Researcher: A methionine on one helix of the target, a DUF4145 domain-containing protein from Ligilactobacillus salivarius, sits among this nanobody's hydrophobic side chains.

The target sequence is MKDKTNYCYNRARTYLYEAQRGIEFVMSGDENRGELILNTLIRVGKAEARNEVGIKEYNEMLEKINTYAVEDHDLIDKLVRIRNCSRNYLNHASLKDF

The starting nanobody is EVQLLESGGGLVQPGGSLRLSCAASGFTFSKYIMSWVRQAPGKGPEWVSGILHIDDEAYYARSVEGRFTISRDNSKNTLYLQMNSLRAEDTAVYYCAKERHTAINGRYRRLSHRGQGTLVTVSS

Modelled complex:
């Protein structure tokens, strides 16, 4: 990949969108679909972290996601923390004037 | 010893407004998702709205979006539901709920603690 920054930005948008979907499922009573989304995000995040696919700030985001995977938090807490750390990455992503 | 006390229900005409309150005690209010659930006569419970504890983002059932507003005041341990443009279909007992979604035996389960409810009647 020639532009890791673009890759990481697009991936973080995917985490944000999917975590937000998961939150909406759980809040409205579909814990099963929320849990499936969570498990997918964690599994993919672990694979990306193992393969060191991102820039430093993105890999730090993935480490936070992996931490949420092992903590004894409610399902919604895990999804909200993933959504928030993805949103934080996107808000602070280094974007050049283009 | 979780206690949730709903208030503010009553009789109102269609198009009217009510504000429900829920006084919470016996737990650290600011650490929990709070929700409103309603139950119309002869029907099962229906989730109405929920509010996150981390950033206070609010979520609504489609049937109430744009008309109802959930909010919380952590300094007063109080949850609110502002209900505008009320319709006959909104007639129900409204419950305040403390929500958890925790893993039990490897599966996430919804654990909900509700108050006794407050009756909202929307009638001409």
């Amino acid at each position: 990949m020639k532009d890791k920054t673009n890759y990481c930005y697009n991936r973080a948008r995917t985490y944000l969108y999917e975590a937000q979907r998961g939150i909406e499922f759980v809040m409205s009573g579909d814990e099963n679909r929320g849990e499936l989304i969570l498990n997918t995000l964690i599994r993919v995040g672990k694979a990306e972290a193992r393969n060191e696919v991102g820039i430093k700030e993105y890999n730090e985001m993935l480490e936070k996601i992996n931490t949420y995977a092992v903590e004894d938090h409610d399902l919604i807490d895990k999804l909200v923390r993933i959504r928030n750390c993805s949103r934080n990455y996107l808000n602070h992503a280094s974007l050049k004037d283009f | 010893e979780v206690q949730l006390l709903e208030s503010g229900g009553g009789l109102v005409q269609p198009g009217g407004s009510l504000r429900l309150s829920c006084a919470a005690s016996g737990f650290t209010f600011s650490k929990y998702i709070m929700s409103w659930v309603r139950q119309a006569p002869g029907k099962g419970p229906e989730w109405v709205s929920g509010i996150l504890h981390i950033d206070d983002e609010a979520y609504y059932a489609r049937s109430v979006e744009g008309r109802f507003t959930i909010s919380r005041d952590n300094s007063k341990n109080t949850l609110y539901l502002q209900m505008n443009s009320l319709r006959a279909e909104d007639t129900a007992v409204y419950y305040c709920a403390k929500e958890r979604h925790t893993a039990i035996n490897g599966r996430y389960r919804r654990l909900s603690h509700r108050g006794q409810g407050t009756l909202v009647t929307v009638s001409s």

What surrounds that methionine?

Modeller: Target M27 meets binder I33 in CDR1, W47 in the framework, and L52 and Y59 in CDR2. Numbering runs sequentially along each chain, without an antibody scheme. All structures and binding outcomes here are computed, with no experiment behind them. Each variant is compared with the parent sequence, the best design so far.

Researcher: In CDR3, binder Y108 rests against target E35 and L75 and hydrogen-bonds to K78. Is Y108→H predicted to bind worse than the parent sequence?

Modeller: No, it is about equivalent, and tyrosine stays. Histidine keeps only the L75 contact, while binder H101 loses its backbone bond to target L75 and binder R110 its salt bridge to target E31. The contacts don't explain why this costs so little.

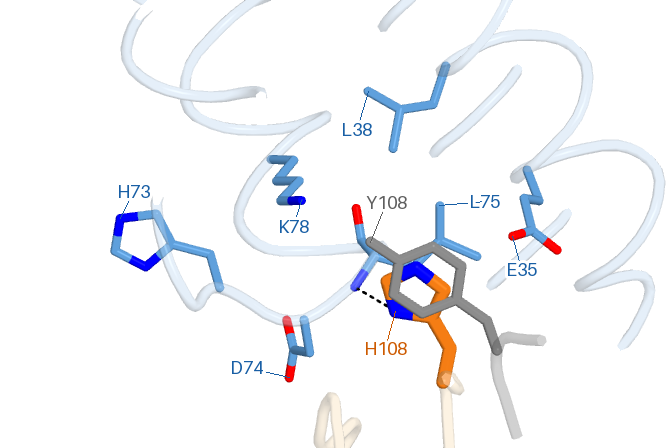
Y108→H, old side chain gray and new orange, with target residues including E35, L75 and K78 in blue. The close-ups each come from a single predicted structure, whose polar contacts are dashed; the description keeps to bonds found in a majority of the models.

Researcher: Binder Y59 lies across target I23, E24 and M27 and hydrogen-bonds to Q20 and R83. Where does Y59→W land?

Modeller: Below the parent sequence in the predictions, with no reliable pose. Tryptophan is bulkier and lacks the hydroxyl, so it probably cannot reproduce tyrosine's fit.

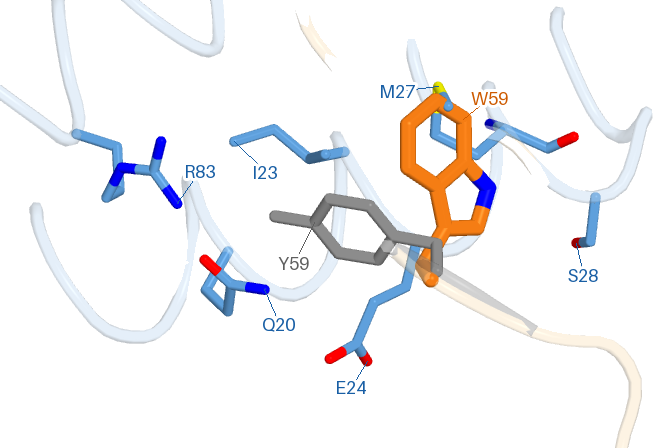
Y59→W laid onto the earlier pose, near target Q20, M27 and R83.

Researcher: Does Y59→D, replacing that same ring, hurt binding?

Modeller: Yes, it is predicted to, and the binder's placement is uncertain. Aspartate could in principle pair with target R83, but is probably too short and polar to cover the helix.

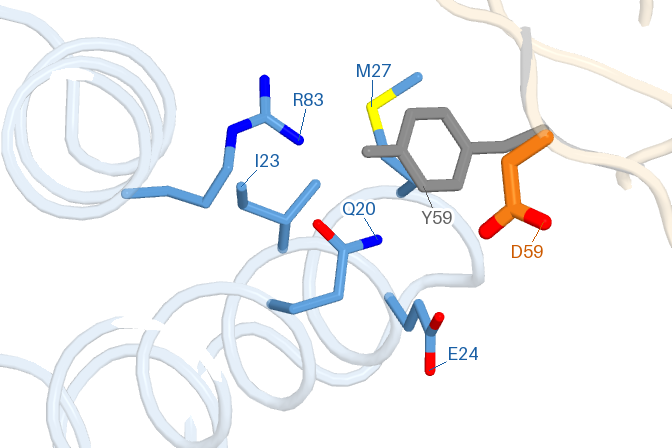
Y59→D laid onto the earlier pose, near target I23, E24 and R83.

Researcher: Binder R110, in CDR3, hydrogen-bonds to the backbone of target V26 and lies against E31, forming a salt bridge. Is R110→I expected to bind worse?

Modeller: Yes, it ranks worse, and no dependable pose emerges. Isoleucine's side chain offers neither a charge nor a hydrogen-bond donor, which likely accounts for the drop.

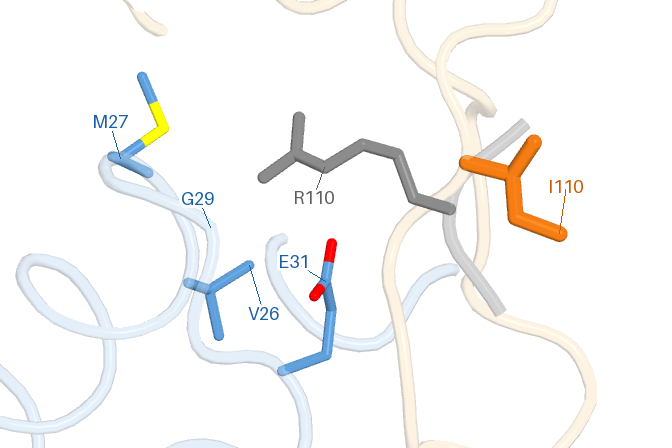
R110→I laid onto the earlier pose, near target V26 and E31.

Researcher: Binder T102, also in CDR3, just grazes target D74. Where does T102→I land?

Modeller: Above the parent sequence in predicted binding, so it is carried forward. Isoleucine only brushes target H73 and D74, too little contact to explain the gain.

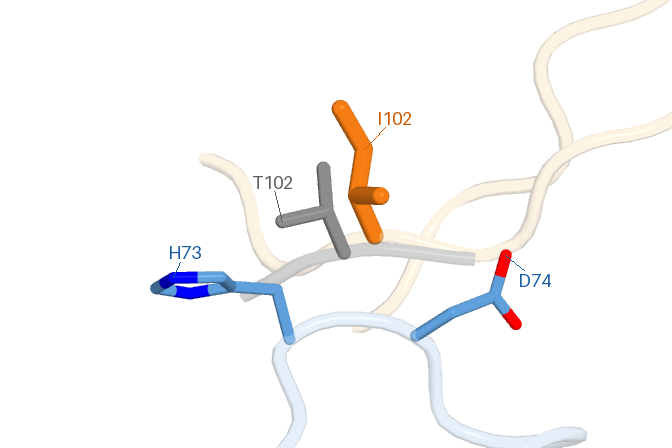
T102→I beside target H73 and D74.

Researcher: With I102 in place, binder Y108 still leans on target E35 and L75. Does Y108→T hurt?

Modeller: Yes, modelled binding suffers, and the pose is unreliable. Threonine is probably too short to cover the surface that the ring reaches.

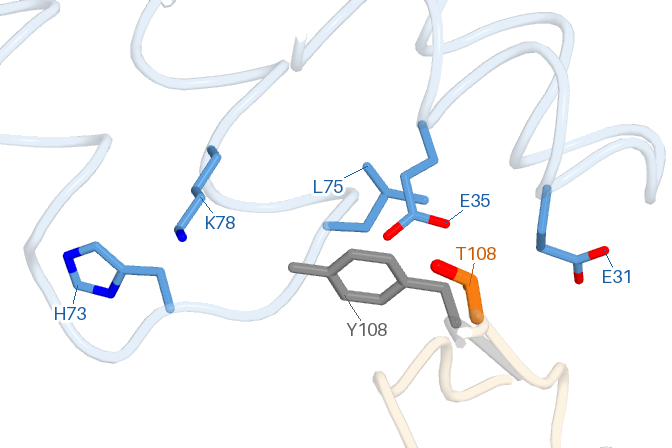
Y108→T near target E35, L75 and K78.

Researcher: Binder H101, in CDR3, touches target V26 and E31, and its backbone hydrogen-bonds to D74 and L75. Is H101→V predicted to bind worse?

Modeller: No, better, and it joins I102 in the parent sequence. Valine fits against target V26, E31 and L75, keeping the backbone bond to L75 but not the bond to D74. A compact, nonpolar side chain seems to suit the hydrophobic surface of V26 and L75.

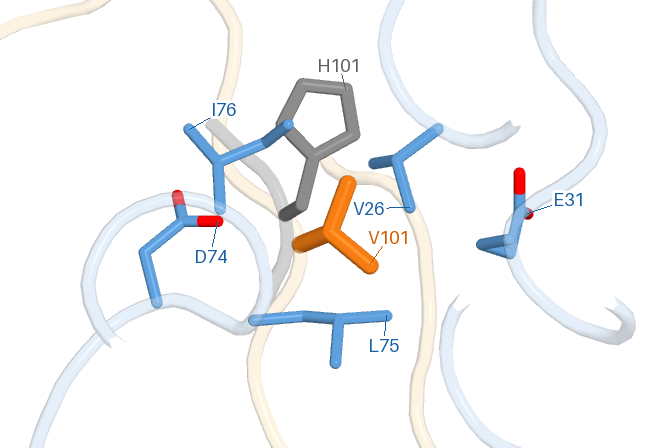
H101→V among target V26, E31 and L75.

Researcher: Binder G50, in CDR2, scarcely reaches target M27. Where does G50→L land?

Modeller: Far below the parent sequence, as computed. Leucine presses on M27, but binder I33, W47 and L52 lose their packing with target M27, S28 and I23, respectively. Glycine probably leaves room that the methionine needs.

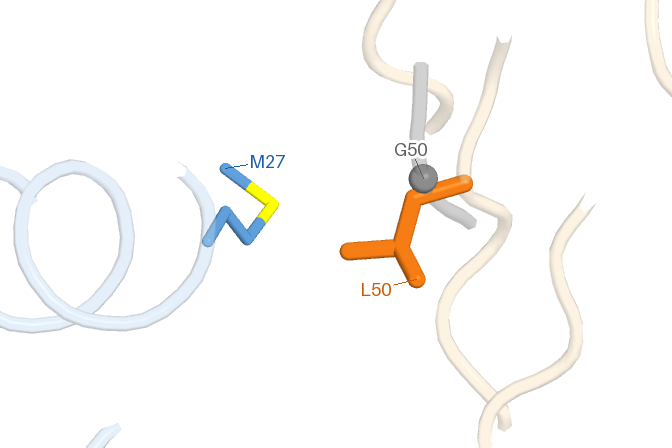
G50→L beside target M27.

Researcher: Binder R110 still bonds to the target's V26 backbone and pairs with E31. Does R110→Q hurt?

Modeller: Yes, predicted binding falls. Glutamine finds no stable contact and the binder shifts. Its R100 picks up target V26, E31 and I76, while other contacts go, including the hydrogen bond from binder H53 to target D77. Polarity alone apparently cannot replace arginine's reach and charge.

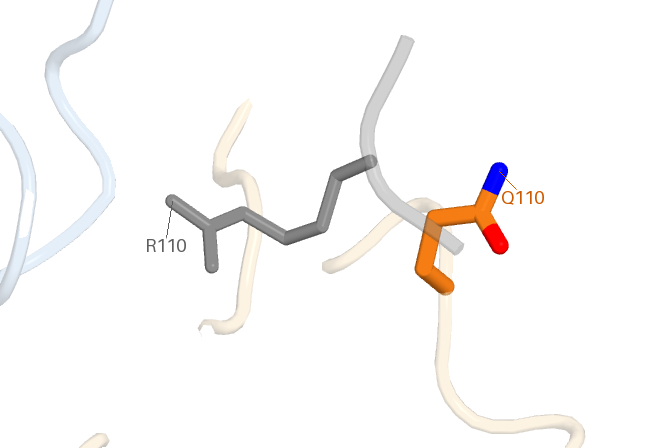
R110→Q, with the old binder laid onto the new pose and no target residue close enough to draw.

Researcher: In the present parent sequence, Y108 contacts target E35 and L75 and hydrogen-bonds to K78. Is Y108→H expected to bind worse in this setting?

Modeller: Yes, it ranks worse. Histidine touches E35 and L75 and trades the K78 hydrogen bond for one to E35. This mutation is about neutral in the starting design, so its effect seems to depend on the rest of CDR3, though the contacts don't show how.

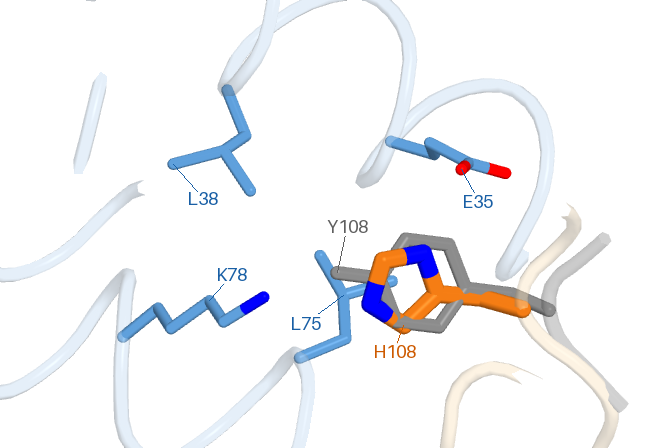
Y108→H near target E35, L38, L75 and K78.

Researcher: Binder I51, in CDR2, makes only glancing contact with target M27. Where does I51→W land?

Modeller: Above the parent sequence in the predictions, so it is kept. Tryptophan hardly touches M27 either, but binder I54 gains packing against target I76 and D77. Meanwhile binder L52 leaves target I23, binder H53 loses its bond to target D77, and binder E57 its salt bridge to target R87. The benefit may be indirect, through the way CDR2 sits.

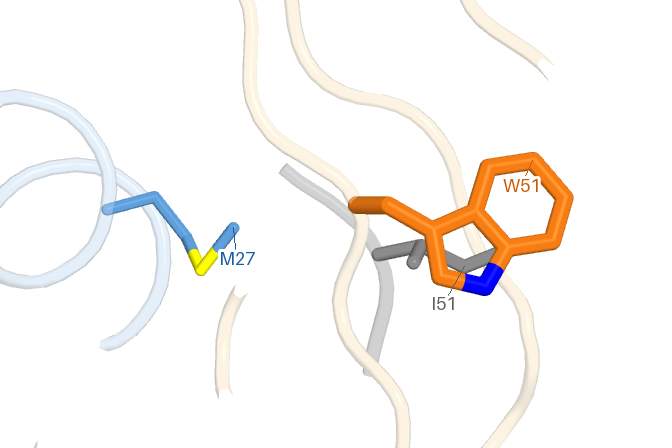
I51→W near target M27.

Researcher: Binder V101 nestles against target V26, E31 and L75, with a backbone bond to L75. Does V101→K hurt?

Modeller: Yes, predicted binding is far worse. Lysine holds no consistent contact and the pose moves. Binder I33 and I54 lose target I76, and binder Y59 loses its bond to target Q20. A long, charged side chain probably cannot settle into this partly hydrophobic spot, even with E31 nearby.

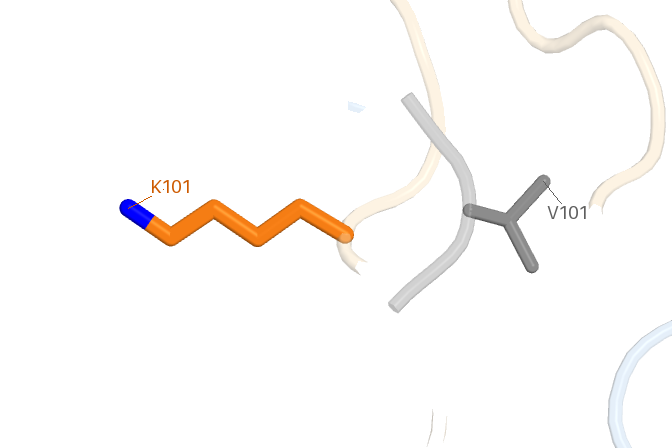
V101→K, with the old binder laid onto the new pose and no target residue close enough to draw.

Researcher: Binder E57, in CDR2, forms a salt bridge with target R83. Is E57→D predicted to bind worse?

Modeller: No, it is roughly equivalent, and glutamate stays. The shorter aspartate makes no lasting contact. Binder D55 also pairs with R83, which may make this bridge dispensable.

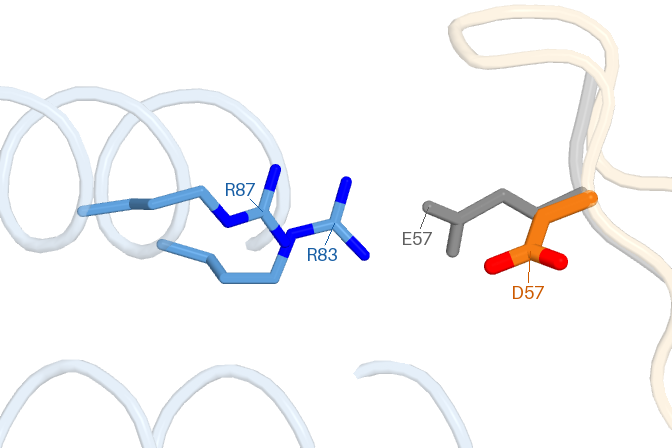
E57→D near target R83 and R87.

Researcher: Returning to the binder valine beside target V26, E31 and L75, where does V101→L land?

Modeller: Below the parent sequence in modelled binding. Leucine touches target V26, E31 and I76 but gives up L75, backbone bond included. Binder Y108 gains contact with target D74, while binder R100 loses its salt bridge there and binder Y59 its bond to target Q20. Hydrophobicity seems insufficient without a compact shape.

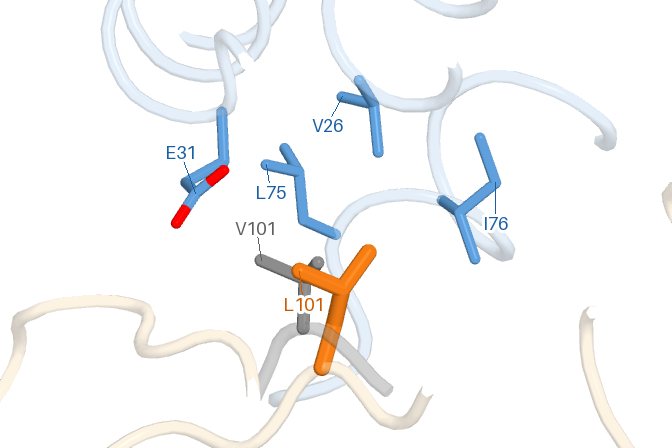
V101→L among target V26, E31, L75 and I76.

Researcher: Binder I33 spans target M27 and I76. Does I33→P hurt?

Modeller: Yes, the predicted loss is large, with no trustworthy pose. Proline has less reach and restricts the backbone, so it may both remove packing and distort CDR1.

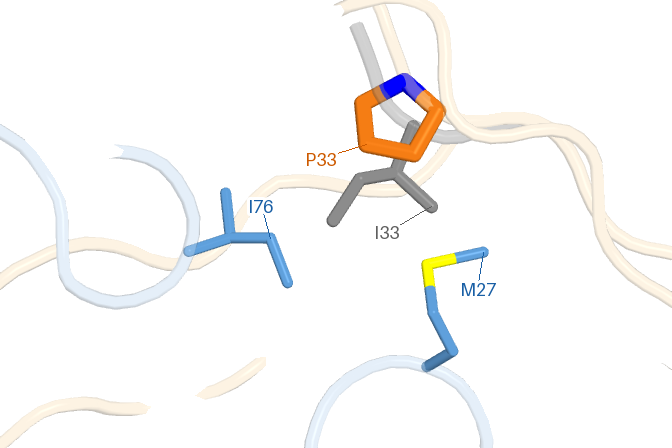
I33→P near target M27 and I76.

Researcher: Binder G50 still has only faint contact with target M27. Is G50→F expected to bind worse?

Modeller: Yes, far worse. Phenylalanine reaches target M27 and I76, binder E57 regains target R87, and binder Y59 leans on target R83. However, binder W47 loses its hydrogen bond to the M27 backbone, and binder L52 and I54 lose target M27 and I76, respectively. As with leucine, added bulk appears to disrupt the fit around the methionine.

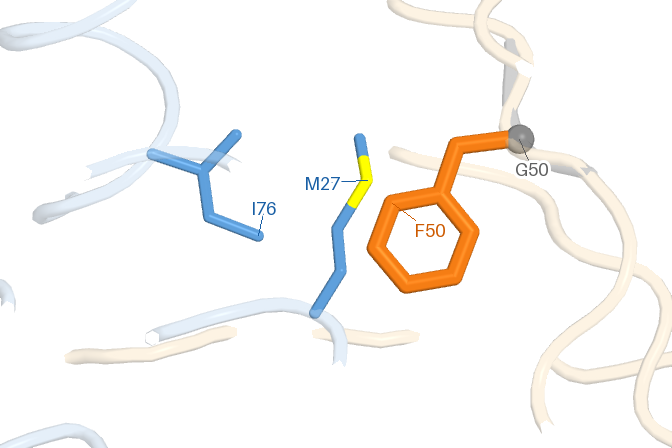
G50→F near target M27 and I76, with the old binder laid onto the new pose.

Researcher: Binder W51 only skims target M27. Where does W51→V land?

Modeller: Below the parent sequence, by prediction. Valine also skims M27. The bonds from binder H53 and E57 to target D77 and R87 return, but binder I54 loses target I76. This partly reverses the changes seen with I51→W, suggesting that the large ring helps position the loop.

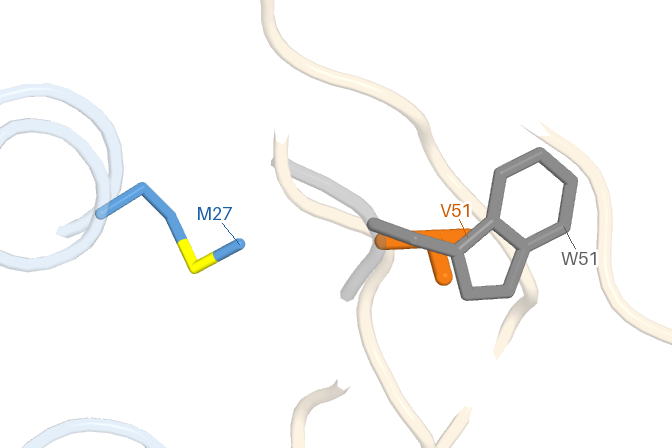
W51→V near target M27.

Researcher: Which design ranks best overall?

Modeller: The one carrying I51→W + H101→V + T102→I. It is predicted to bind far better than the start, with a confidently modelled interface.

Its sequence is EVQLLESGGGLVQPGGSLRLSCAASGFTFSKYIMSWVRQAPGKGPEWVSGWLHIDDEAYYARSVEGRFTISRDNSKNTLYLQMNSLRAEDTAVYYCAKERVIAINGRYRRLSHRGQGTLVTVSS

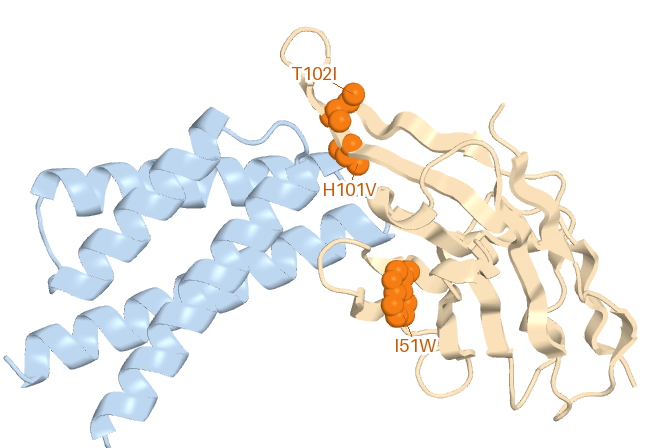
The whole final complex, target pale blue and binder pale orange, with I51→W + H101→V + T102→I as orange spheres.

Researcher: What does this target want from a binder?

Modeller: The predictions favor a hydrophobic cradle for target M27, built from binder I33, W47, L52 and Y59, with G50 leaving space. Alongside it, binder I54 covers target I76, D77 and V80, and the acidic binder residues D55 and E57 face target R83, although E57 tolerates shortening.

In CDR3, they favor compact, nonpolar V101 against target V26 and L75, aromatic Y108 over target E35 and L75, and long, positive R110 reaching target E31 and the V26 backbone. Binder W51 and I102 also help, for less certain reasons.

They argue against bulk at binder position 50, proline at 33, lysine or leucine at 101, a short side chain at 108, and giving up either tyrosine at 59 or arginine at 110.